Researcher: The surface this antibody Fv covers on HPr, a phosphocarrier protein from Eubacteriales, is a largely hydrophobic helical patch beside a more polar strand and loop.

The target sequence is: MTIERQVKLEKLTQVCDFVNLASKYSCDVKVKSNDHVVDGKSILGILTLSLWKPVTVSASGEDAEEFVAQLEPFRPQ

The starting binder is: VH: EVQLQESGPGLVKPSQSLSLTCTVTGYSASDLDFWNWLRQLPGNKLEWMGYIISDGYTRYNPSLKRRISITRDTSKNQFFLQLNSVTTEDTATYYCARYVVRGGSLPVYWGQGTSVTVSS VL: DIQMTQTTSSLSASLGDRVTISCRASQDISKYLNWYQQKPDGTVKLLIYYASNLYSGVPSRFSGSGSGTDYSLTISNLDQDDIATYFCQQTFSEPLTFGGGTKLEIK

Backbone model:
């Protein structure tokens, strides 16, 4: 089952914190902006996206619900 | 024009540490940069070793995780590789490279390369 | 880790020819693929980024294509200056992995 959330990743510190969090989980994490999709566990990948506005995080796998539950610090305003 | 130049000893003894410096010239501080170390092993085998980004975060190839350290000195436009406990299998040409994020693109600038031999 | 495969390790062609160099990823890399040229003296230059974007200053006779897992570099109107080894690299996921290289020689 795939779970999607909107997150705000406008600052480098937010991207790094997000990747560190995602890397603790075994689920597959993708981040999408417009028509680009990147590995959500890659700082380099995420920084190639347009991050001016919220981006879509998708998580799939056994611990996806546990991962998504930790995304409150990244919630859009 | 952005240019990168590696420097350091060309010969290192087994069990010692390999230390290299990358000096960057002609750079623009407005770009988001990933400062990478790469190496080319015998047989055309290019290996990404790791990078450091502007706020000090590092990412390393898991194959080198316990032996590698990448640091930077922004005041001198330099960044550094330290590879501990080297063996003859670490004999390679070492490159530094600047990966730059620009509006959904990833330009890459390579250094000149420096040969390092690990031998008694 | 994403494995990158260039099945052709060396290629011989004539001046003026068109050649195509292939690169395959072990999983979908969403066009996050670069092509590099390594000259015999060891210097390396970016040719193509994001699968098909020609880097500034690179001659237009170089082109890249592909998506998903299958990518290629095409060199048209081969010139003596094109004697080099060509590498692909995926930039989708760390560790950032390279293909094994394709050495181009001109007869």
């Amino acid at each position: 089952m795939t779970i999607e959330r909107q997150v705000k990743l406008e600052k480098l510190t937010q991207v790094c914190d997000f990747v560190n969090l995602a890397s603790k989980y075994s689920c597959d994490v993708k981040v999408k902006s417009n028509d680009h999709v990147v590995d959500g566990k890659s700082i380099l990948g995420i920084l190639t996206l347009s991050l001016w506005k919220p981006v879509t995080v998708s998580a799939s796998g056994e611990d996806a619900e546990e991962f998504v539950a930790q995304l409150e610090p990244f919630r859009p305003q | 024009e952005v240019q990168l130049q590696e420097s350091g000893p060309g010969l290192v003894k087994p069990s010692q540490s390999l230390s290299l410096t990358c000096t960057v010239t002609g750079y623009s501080a407005s770009d988001l940069d990933f400062w990478n170390w790469l190496r080319q092993l015998p047989g055309n085998k290019l290996e990404w070793m790791g990078y450091i980004i502007s706020d000090g975060y590092t990412r390393y190839n898991p194959s080198l995780k316990r032996r590698i350290s990448i640091t930077r000195d922004t005041s001198k436009n330099q960044f550094f590789l330290q590879l501990n406990s080297v063996t003859t299998e670490d004999t390679a040409t070492y490159y530094c490279a600047r990966y730059v994020v620009r509006g959904g693109s990833l330009p890459v600038y390579w250094g000149q390369g420096t040969s390092v031999t690990v031998s008694s | 880790d994403i494995q990158m495969t260039q099945t052709t390790s060396s290629l011989s062609a004539s001046l003026g020819d068109r050649v195509t160099i292939s690169c395959r990823a072990s999983q979908d890399i969403s066009k996050y693929l670069n092509w590099y040229q390594q000259k015999p003296d060891g210097t390396v230059k970016l040719l193509i980024y994001y699968a098909s974007n020609l880097y500034s200053g690179v001659p237009s006779r170089f082109s890249g294509s592909g998506s998903g897992t299958d990518y290629s570099l095409t060199i048209s109107n081969l010139d003596q200056d094109d004697i080099a080894t060509y590498f692909c690299q995926q930039t989708f996921s760390e560790p950032l992995t390279f293909g094994g290289g394709t050495k181009l020689e001109i007869k």

Modeller: The heavy chain lies mainly over target L12, I43, L44 and L47, and the light chain mainly along target H36 to S42. Numbering is sequential along each chain, not by an antibody scheme. All structures and outcomes here are computed predictions, untested by experiment.

Researcher: Say we put heavy-chain F34Y into CDR-H1. Gain, loss, or no real change in binding?

Modeller: A predicted loss. Phenylalanine rests against target I43, L44 and L47, while tyrosine loses I43. Heavy-chain L32 also leaves target L47, and light-chain E94 loses its hydrogen bond to target S42. The hydroxyl seems ill suited to this greasy patch.

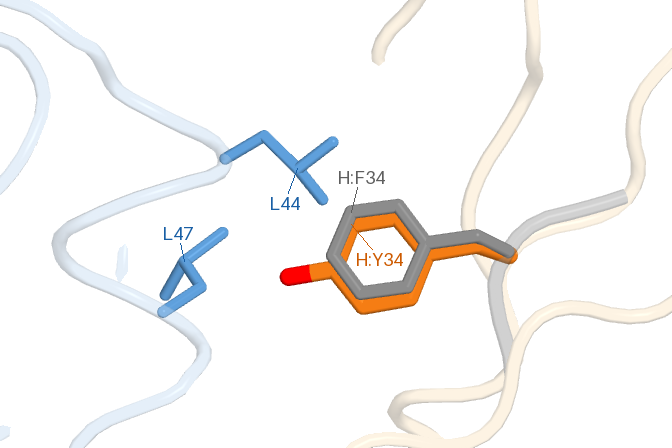
Heavy-chain F34Y by target L44 and L47, with the old binder laid onto the new pose, the old side chain gray, the new orange and target residues blue. Only one of the repeated predictions is pictured each time, with dashes for its possible hydrogen bonds; only those that persist from model to model count as bonds in the text.

Researcher: Would heavy-chain Y51N, in CDR-H2, tighten or loosen the grip?

Modeller: Loosen it, by prediction. Tyrosine touches target L44, which a short polar side chain may not cover, but the asparagine's placement is uncertain.

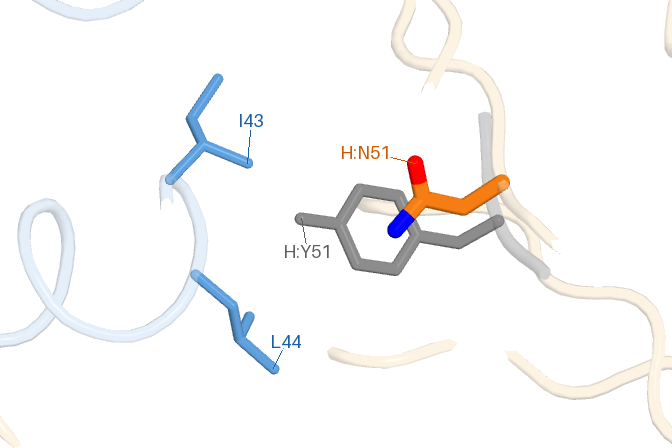
Heavy-chain Y51N with target I43 and L44.

Researcher: What happens with heavy-chain I53F in CDR-H2 plus light-chain F92Y in CDR-L3?

Modeller: Binding is predicted to improve, making this mutant the best design so far. Isoleucine touches only target L12, whereas the new phenylalanine also reaches I43 and L47. The tyrosine keeps target V38 and D39 but drops K30. Heavy-chain D55 and R59 lose touch with target L12 and I43, respectively. Broader hydrophobic coverage is a plausible cause, though neither replacement is tested alone.

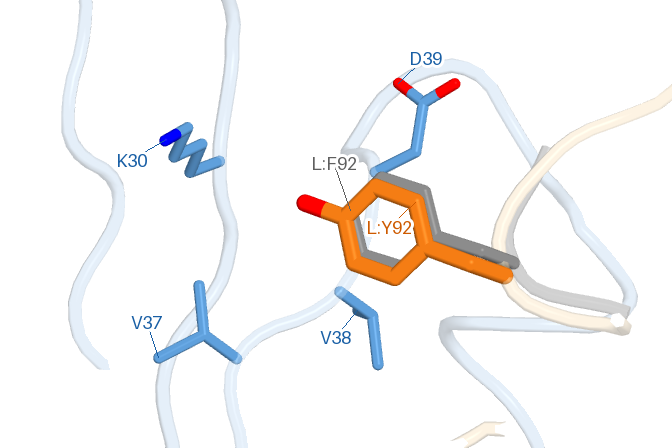
Light-chain F92Y with target K30, V37, V38 and D39.

Researcher: Say we add heavy-chain S105T in CDR-H3 and light-chain Y32D in CDR-L1. Gain, loss, or no real change?

Modeller: No real change is predicted, so neither is kept. Heavy-chain position 105 has no lasting contact either way. Aspartate gives up tyrosine's packing against target V38 and T48 and its hydrogen bond to T48, but bonds to target H36, while light-chain S30 bonds to the backbone of target V37. These exchanges may cancel.

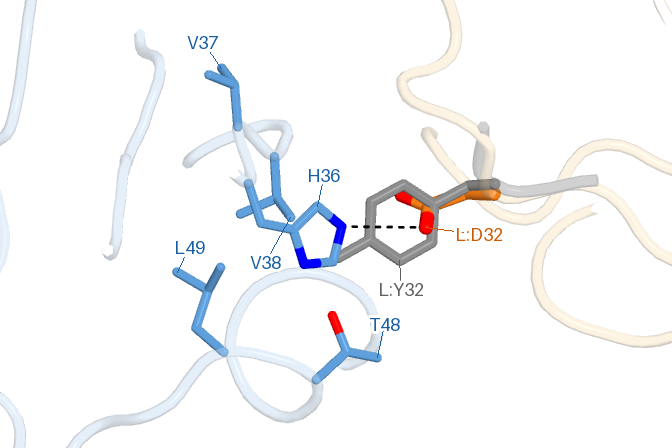
Light-chain Y32D with target H36, V37, V38 and T48.

Researcher: Would heavy-chain F34I tighten or loosen the grip?

Modeller: The predicted grip loosens. Isoleucine keeps target L44 but loses I43 and L47. New contacts elsewhere, including a hydrogen bond from light-chain Y92 to target K30, apparently cannot make up for the ring's reach.

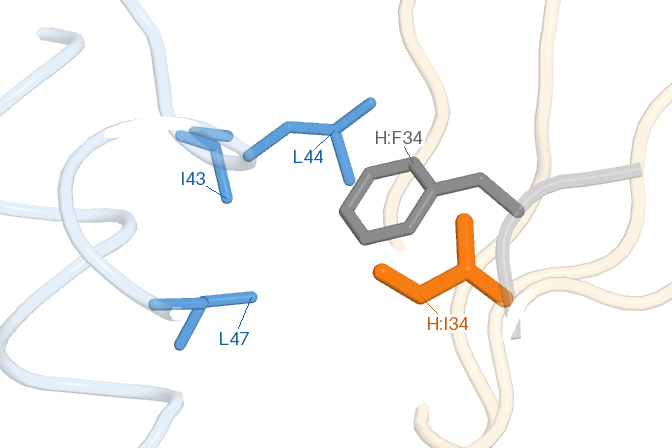
Heavy-chain F34I with target I43, L44 and L47.

Researcher: What happens when CDR-H2 carries heavy-chain D55E?

Modeller: Predicted binding improves, and the replacement joins the best design so far. Glutamate carries the same charge on a longer side chain, but neither residue touches HPr steadily, so the contacts don't explain the gain.

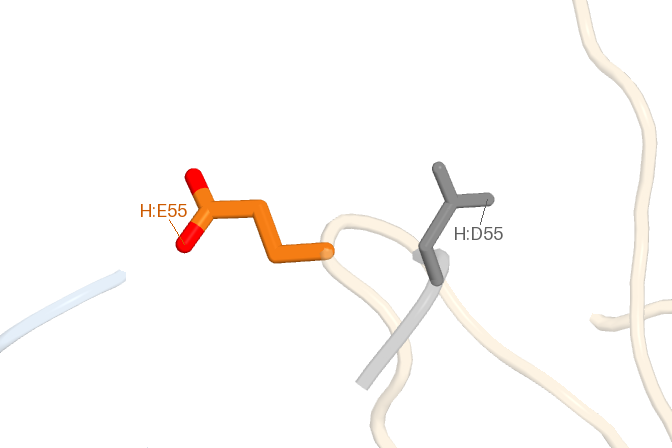
Heavy-chain D55E, with no target residue close enough to draw.

Researcher: Say we engineer in light-chain Y32N. Gain, loss, or no real change?

Modeller: A computed gain, and it is carried forward. Tyrosine's contacts with target V38 and T48 give way to hydrogen bonds with target H36 and the backbone of V37. Unlike aspartate, the neutral amide can donate as well as accept hydrogen bonds, which may suit this strand.

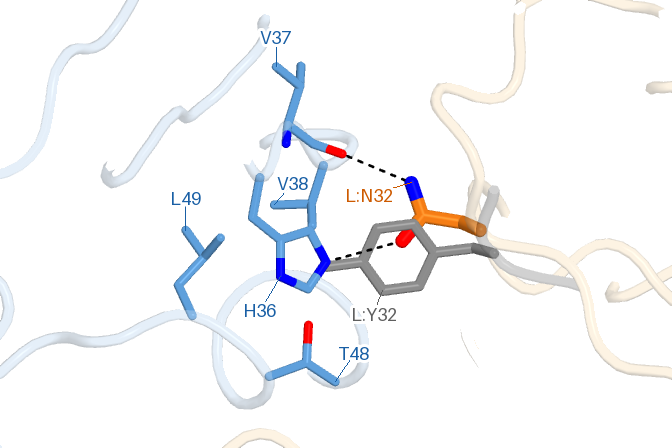
Light-chain Y32N with target H36, V37, V38 and T48.

Researcher: Would light-chain N32T then tighten or loosen the grip?

Modeller: It is expected to loosen it, so asparagine stays. Threonine, perhaps too short, loses the bonds to target H36 and V37 and finds no steady substitute. Hydrogen bonds also vanish between heavy-chain R59 and the target K41 backbone, and between light-chain S93 and target D39.

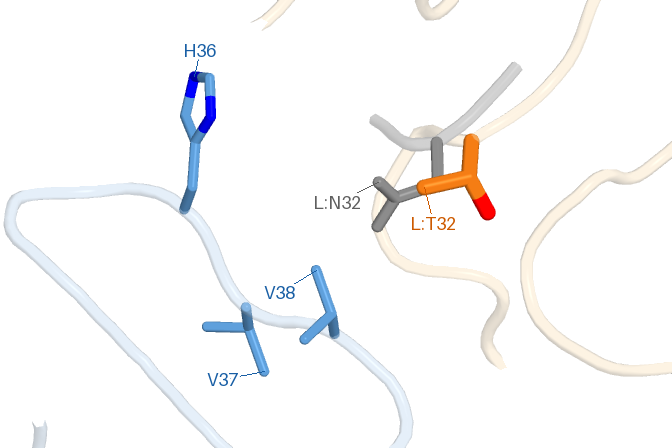
Light-chain N32T with target H36, V37 and V38.

Researcher: What happens with light-chain Y50H, in CDR-L2, together with light-chain Y92Q?

Modeller: Modelled binding deteriorates sharply. Histidine still meets target H36. Glutamine keeps target V38 but trades packing against D39 for a backbone-to-backbone hydrogen bond. Among other shifts, heavy-chain F53 loses target L47 and gains C16. The tyrosines' broad rings may matter, but their shares cannot be separated.

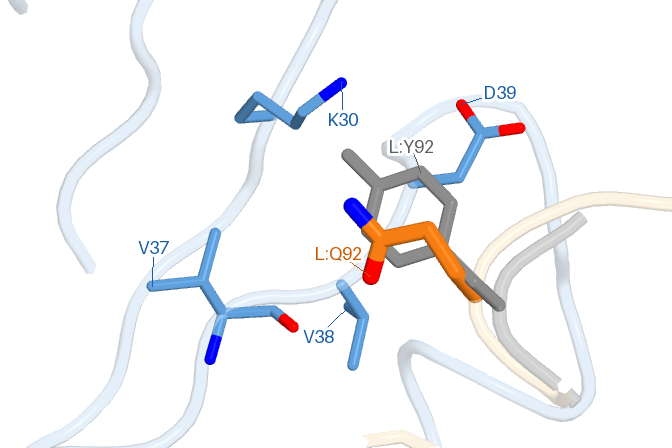
Light-chain Y92Q with target K30, V37, V38 and D39.

Researcher: Say we combine heavy-chain Y57D, in CDR-H2, with light-chain Y92R. Gain, loss, or no real change?

Modeller: A large predicted loss. Aspartate gives up tyrosine's contact with target I43. Arginine abandons target V38 and D39 and brings its positive charge near target K30. Lost packing and repulsion could both contribute.

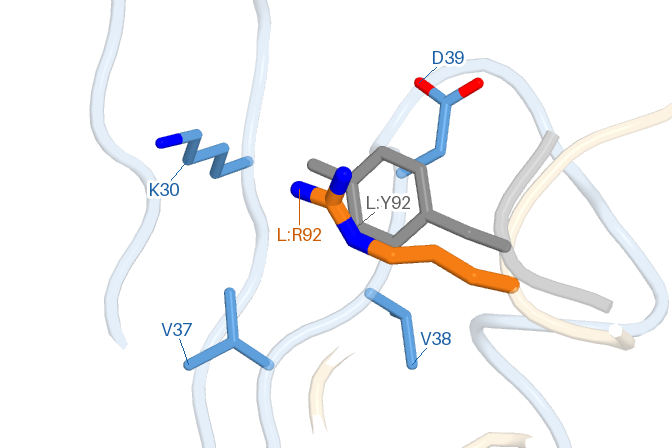
Light-chain Y92R with target K30, V37, V38 and D39.

Researcher: Would light-chain S93Y, in CDR-L3, tighten or loosen the grip?

Modeller: Loosen it greatly, the prediction says. Tyrosine still touches target D39, but serine's hydrogen bond to it is gone. That acidic residue seems to favor a hydroxyl held close to the binder's backbone.

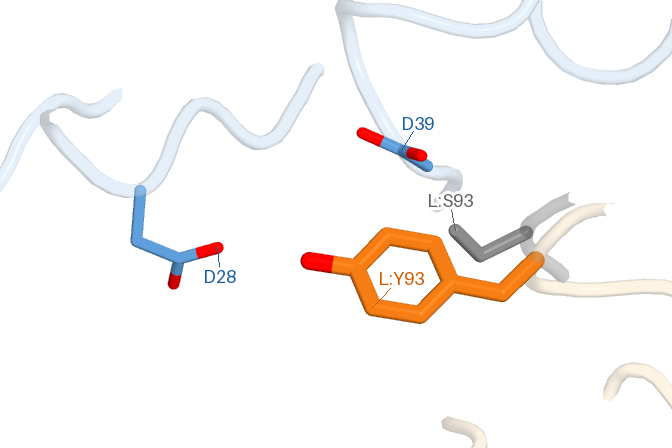
Light-chain S93Y with target D28 and D39.

Researcher: What happens when CDR-H1 carries both heavy-chain A29I and F34I?

Modeller: Binding is expected to deteriorate. Heavy-chain position 29 makes no steady contact before or after. At heavy-chain 34, isoleucine holds target L44 and L47 this time but again misses I43, and neighboring contacts rearrange. This fits the result for F34I alone, leaving the effect of A29I unclear.

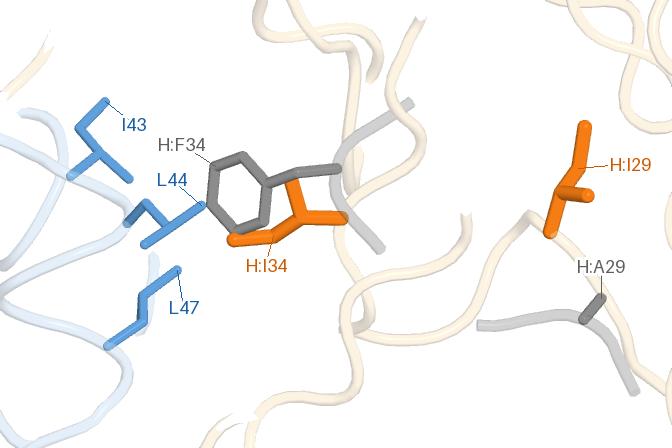
Heavy-chain F34I and A29I with target I43, L44 and L47.

Researcher: Say we put light-chain L96I into CDR-L3. Gain, loss, or no real change?

Modeller: A large computed loss. Both isomers only graze target L44, so the direct contact explains little. Although some contacts form elsewhere, heavy-chain F53 leaves target L47 and light-chain E94 loses its bond to target S42. Branching nearer the backbone may disturb how the loops sit.

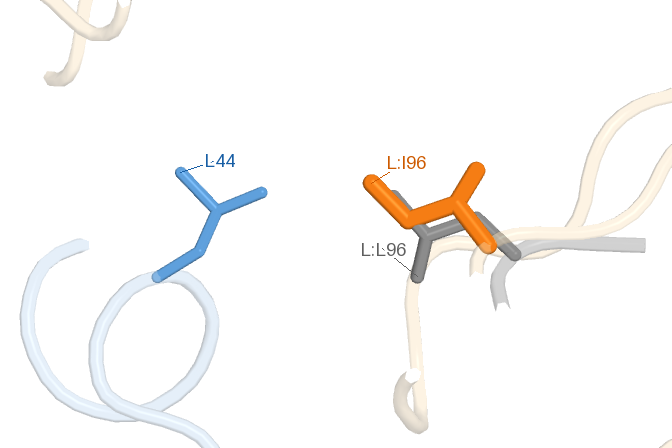
Light-chain L96I with target L44.

Researcher: Would heavy-chain V101W in CDR-H3, with light-chain S30F in CDR-L1, tighten or loosen the grip?

Modeller: The modelled grip is far looser. Valine lies against target L47 and T48; tryptophan keeps L47 and bonds to its backbone, but loses T48. Phenylalanine adds target K30 to serine's contact with V37. Heavy-chain Y57 gains a bond to target N20, yet heavy-chain F53 again leaves target L47, and the bond from light-chain E94 to target S42 breaks. The added bulk may unseat the binder.

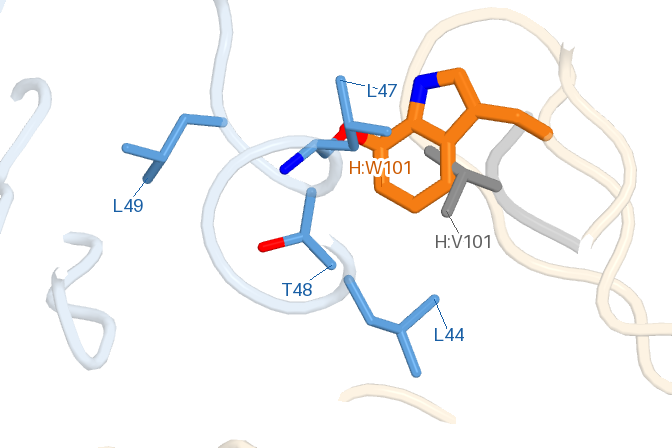
Heavy-chain V101W with target L44, L47, T48 and L49.

Researcher: What happens with heavy-chain Y57F and light-chain L96N?

Modeller: Predicted binding deteriorates. Phenylalanine retains target I43, and asparagine brushes target L44 as leucine does, but light-chain S93 loses its hydrogen bond to target D39. An indirect effect seems likely, and either replacement could be responsible.

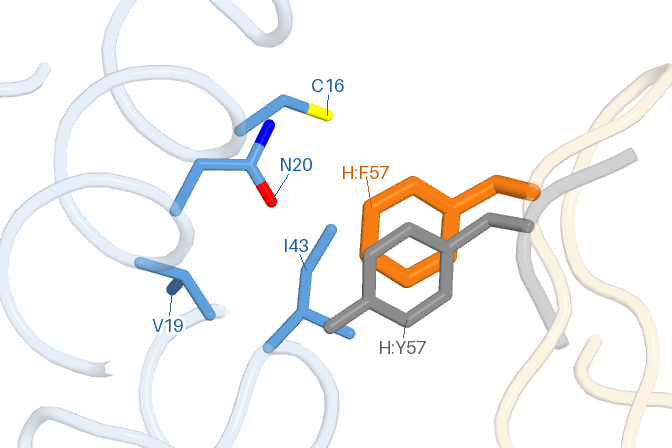
Heavy-chain Y57F with target C16, V19, N20 and I43.

Researcher: Say we pair heavy-chain Y51L with heavy-chain L106V, which lies in CDR-H3. Gain, loss, or no real change?

Modeller: A large loss is predicted. Tyrosine skims target I43 and L44, and its replacement makes no lasting contact. Valine actually sits more closely against target L44 than the leucine it replaces. Such small contact changes leave the size of the loss unexplained.

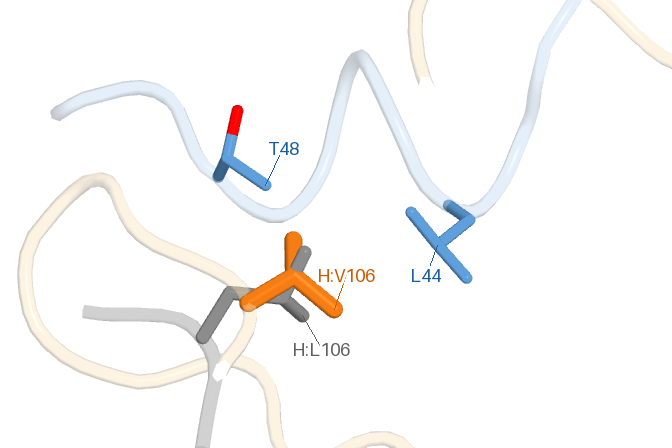
Heavy-chain L106V with target L44 and T48.

Researcher: Would heavy-chain F34K tighten or loosen the grip?

Modeller: Loosen it severely, by prediction. The lysine cannot be placed reliably, so its contacts are unknown. Burying a charge where phenylalanine covers target I43, L44 and L47 would presumably be costly.

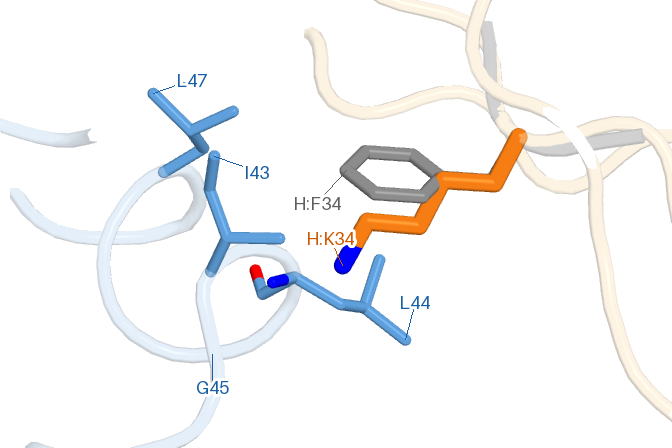
Heavy-chain F34K, laid onto the earlier design's pose, with target I43, L44, G45 and L47.

Researcher: What happens when the binder carries heavy-chain F34M?

Modeller: Computed binding falls steeply. Methionine keeps target L44 and L47 but misses I43. Despite new contacts elsewhere, heavy-chain V101 loses target T48 and light-chain S30 loses target V37. This mutant suggests that hydrophobicity is not enough, and that phenylalanine's flat, rigid shape matters too.

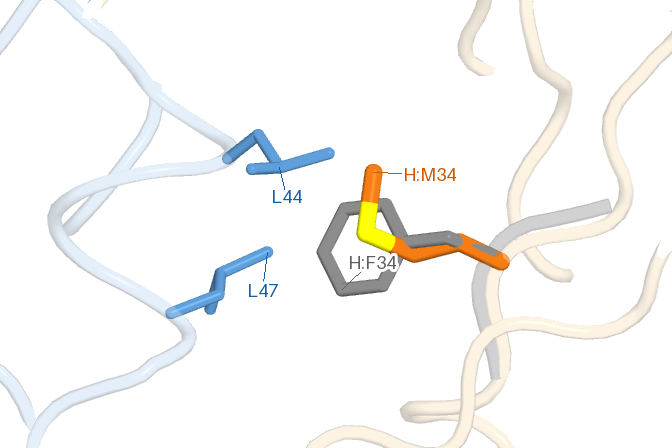
Heavy-chain F34M by target L44 and L47, with the old binder laid onto the new pose.

Researcher: Which design is best overall?

Modeller: The one carrying heavy-chain I53F and D55E with light-chain Y32N and F92Y. It is predicted to bind far better than the start, and its interface is modelled with confidence.

Its sequence is: VH: EVQLQESGPGLVKPSQSLSLTCTVTGYSASDLDFWNWLRQLPGNKLEWMGYIFSEGYTRYNPSLKRRISITRDTSKNQFFLQLNSVTTEDTATYYCARYVVRGGSLPVYWGQGTSVTVSS VL: DIQMTQTTSSLSASLGDRVTISCRASQDISKNLNWYQQKPDGTVKLLIYYASNLYSGVPSRFSGSGSGTDYSLTISNLDQDDIATYFCQQTYSEPLTFGGGTKLEIK

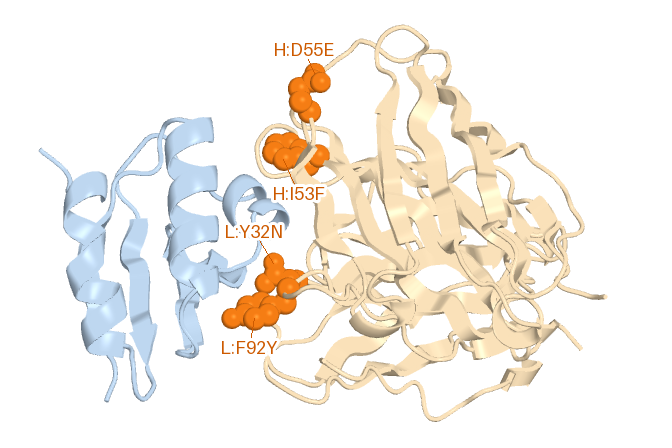
The whole final complex, with the target pale blue, the binder pale orange and side chains that differ from the start as orange spheres.

Researcher: So what does this target want from a binder?

Modeller: Over the helices, the predictions favor nonpolar rings. Heavy-chain F34 spans target I43, L44 and L47, and does better than tyrosine, isoleucine, methionine or lysine. Heavy-chain F53 covers target L12, I43 and L47, though its benefit appears only jointly with light-chain Y92. Heavy-chain L32, Y57 and V101 complete that cover.

Along the strand and loop, they favor well-placed hydrogen bonds: a small amide at light-chain 32 for target H36 and the V37 backbone, and serine at light-chain 93 for target D39. Light-chain E94 bonds to target S42, and heavy-chain R59 to the target K41 backbone. Alongside, the light-chain Y50 ring rests against target H36, and light-chain Y92 against target V38 and D39.

They also prefer glutamate at heavy-chain 55, tyrosine at heavy-chain 51 and leucine at light-chain 96, despite little or no direct contact. They argue against polarity at heavy-chain 34 and bulk at light-chain 93. On the less certain evidence of paired replacements, they also disfavor positive charge near target K30 and large rings at heavy-chain 101 and light-chain 30.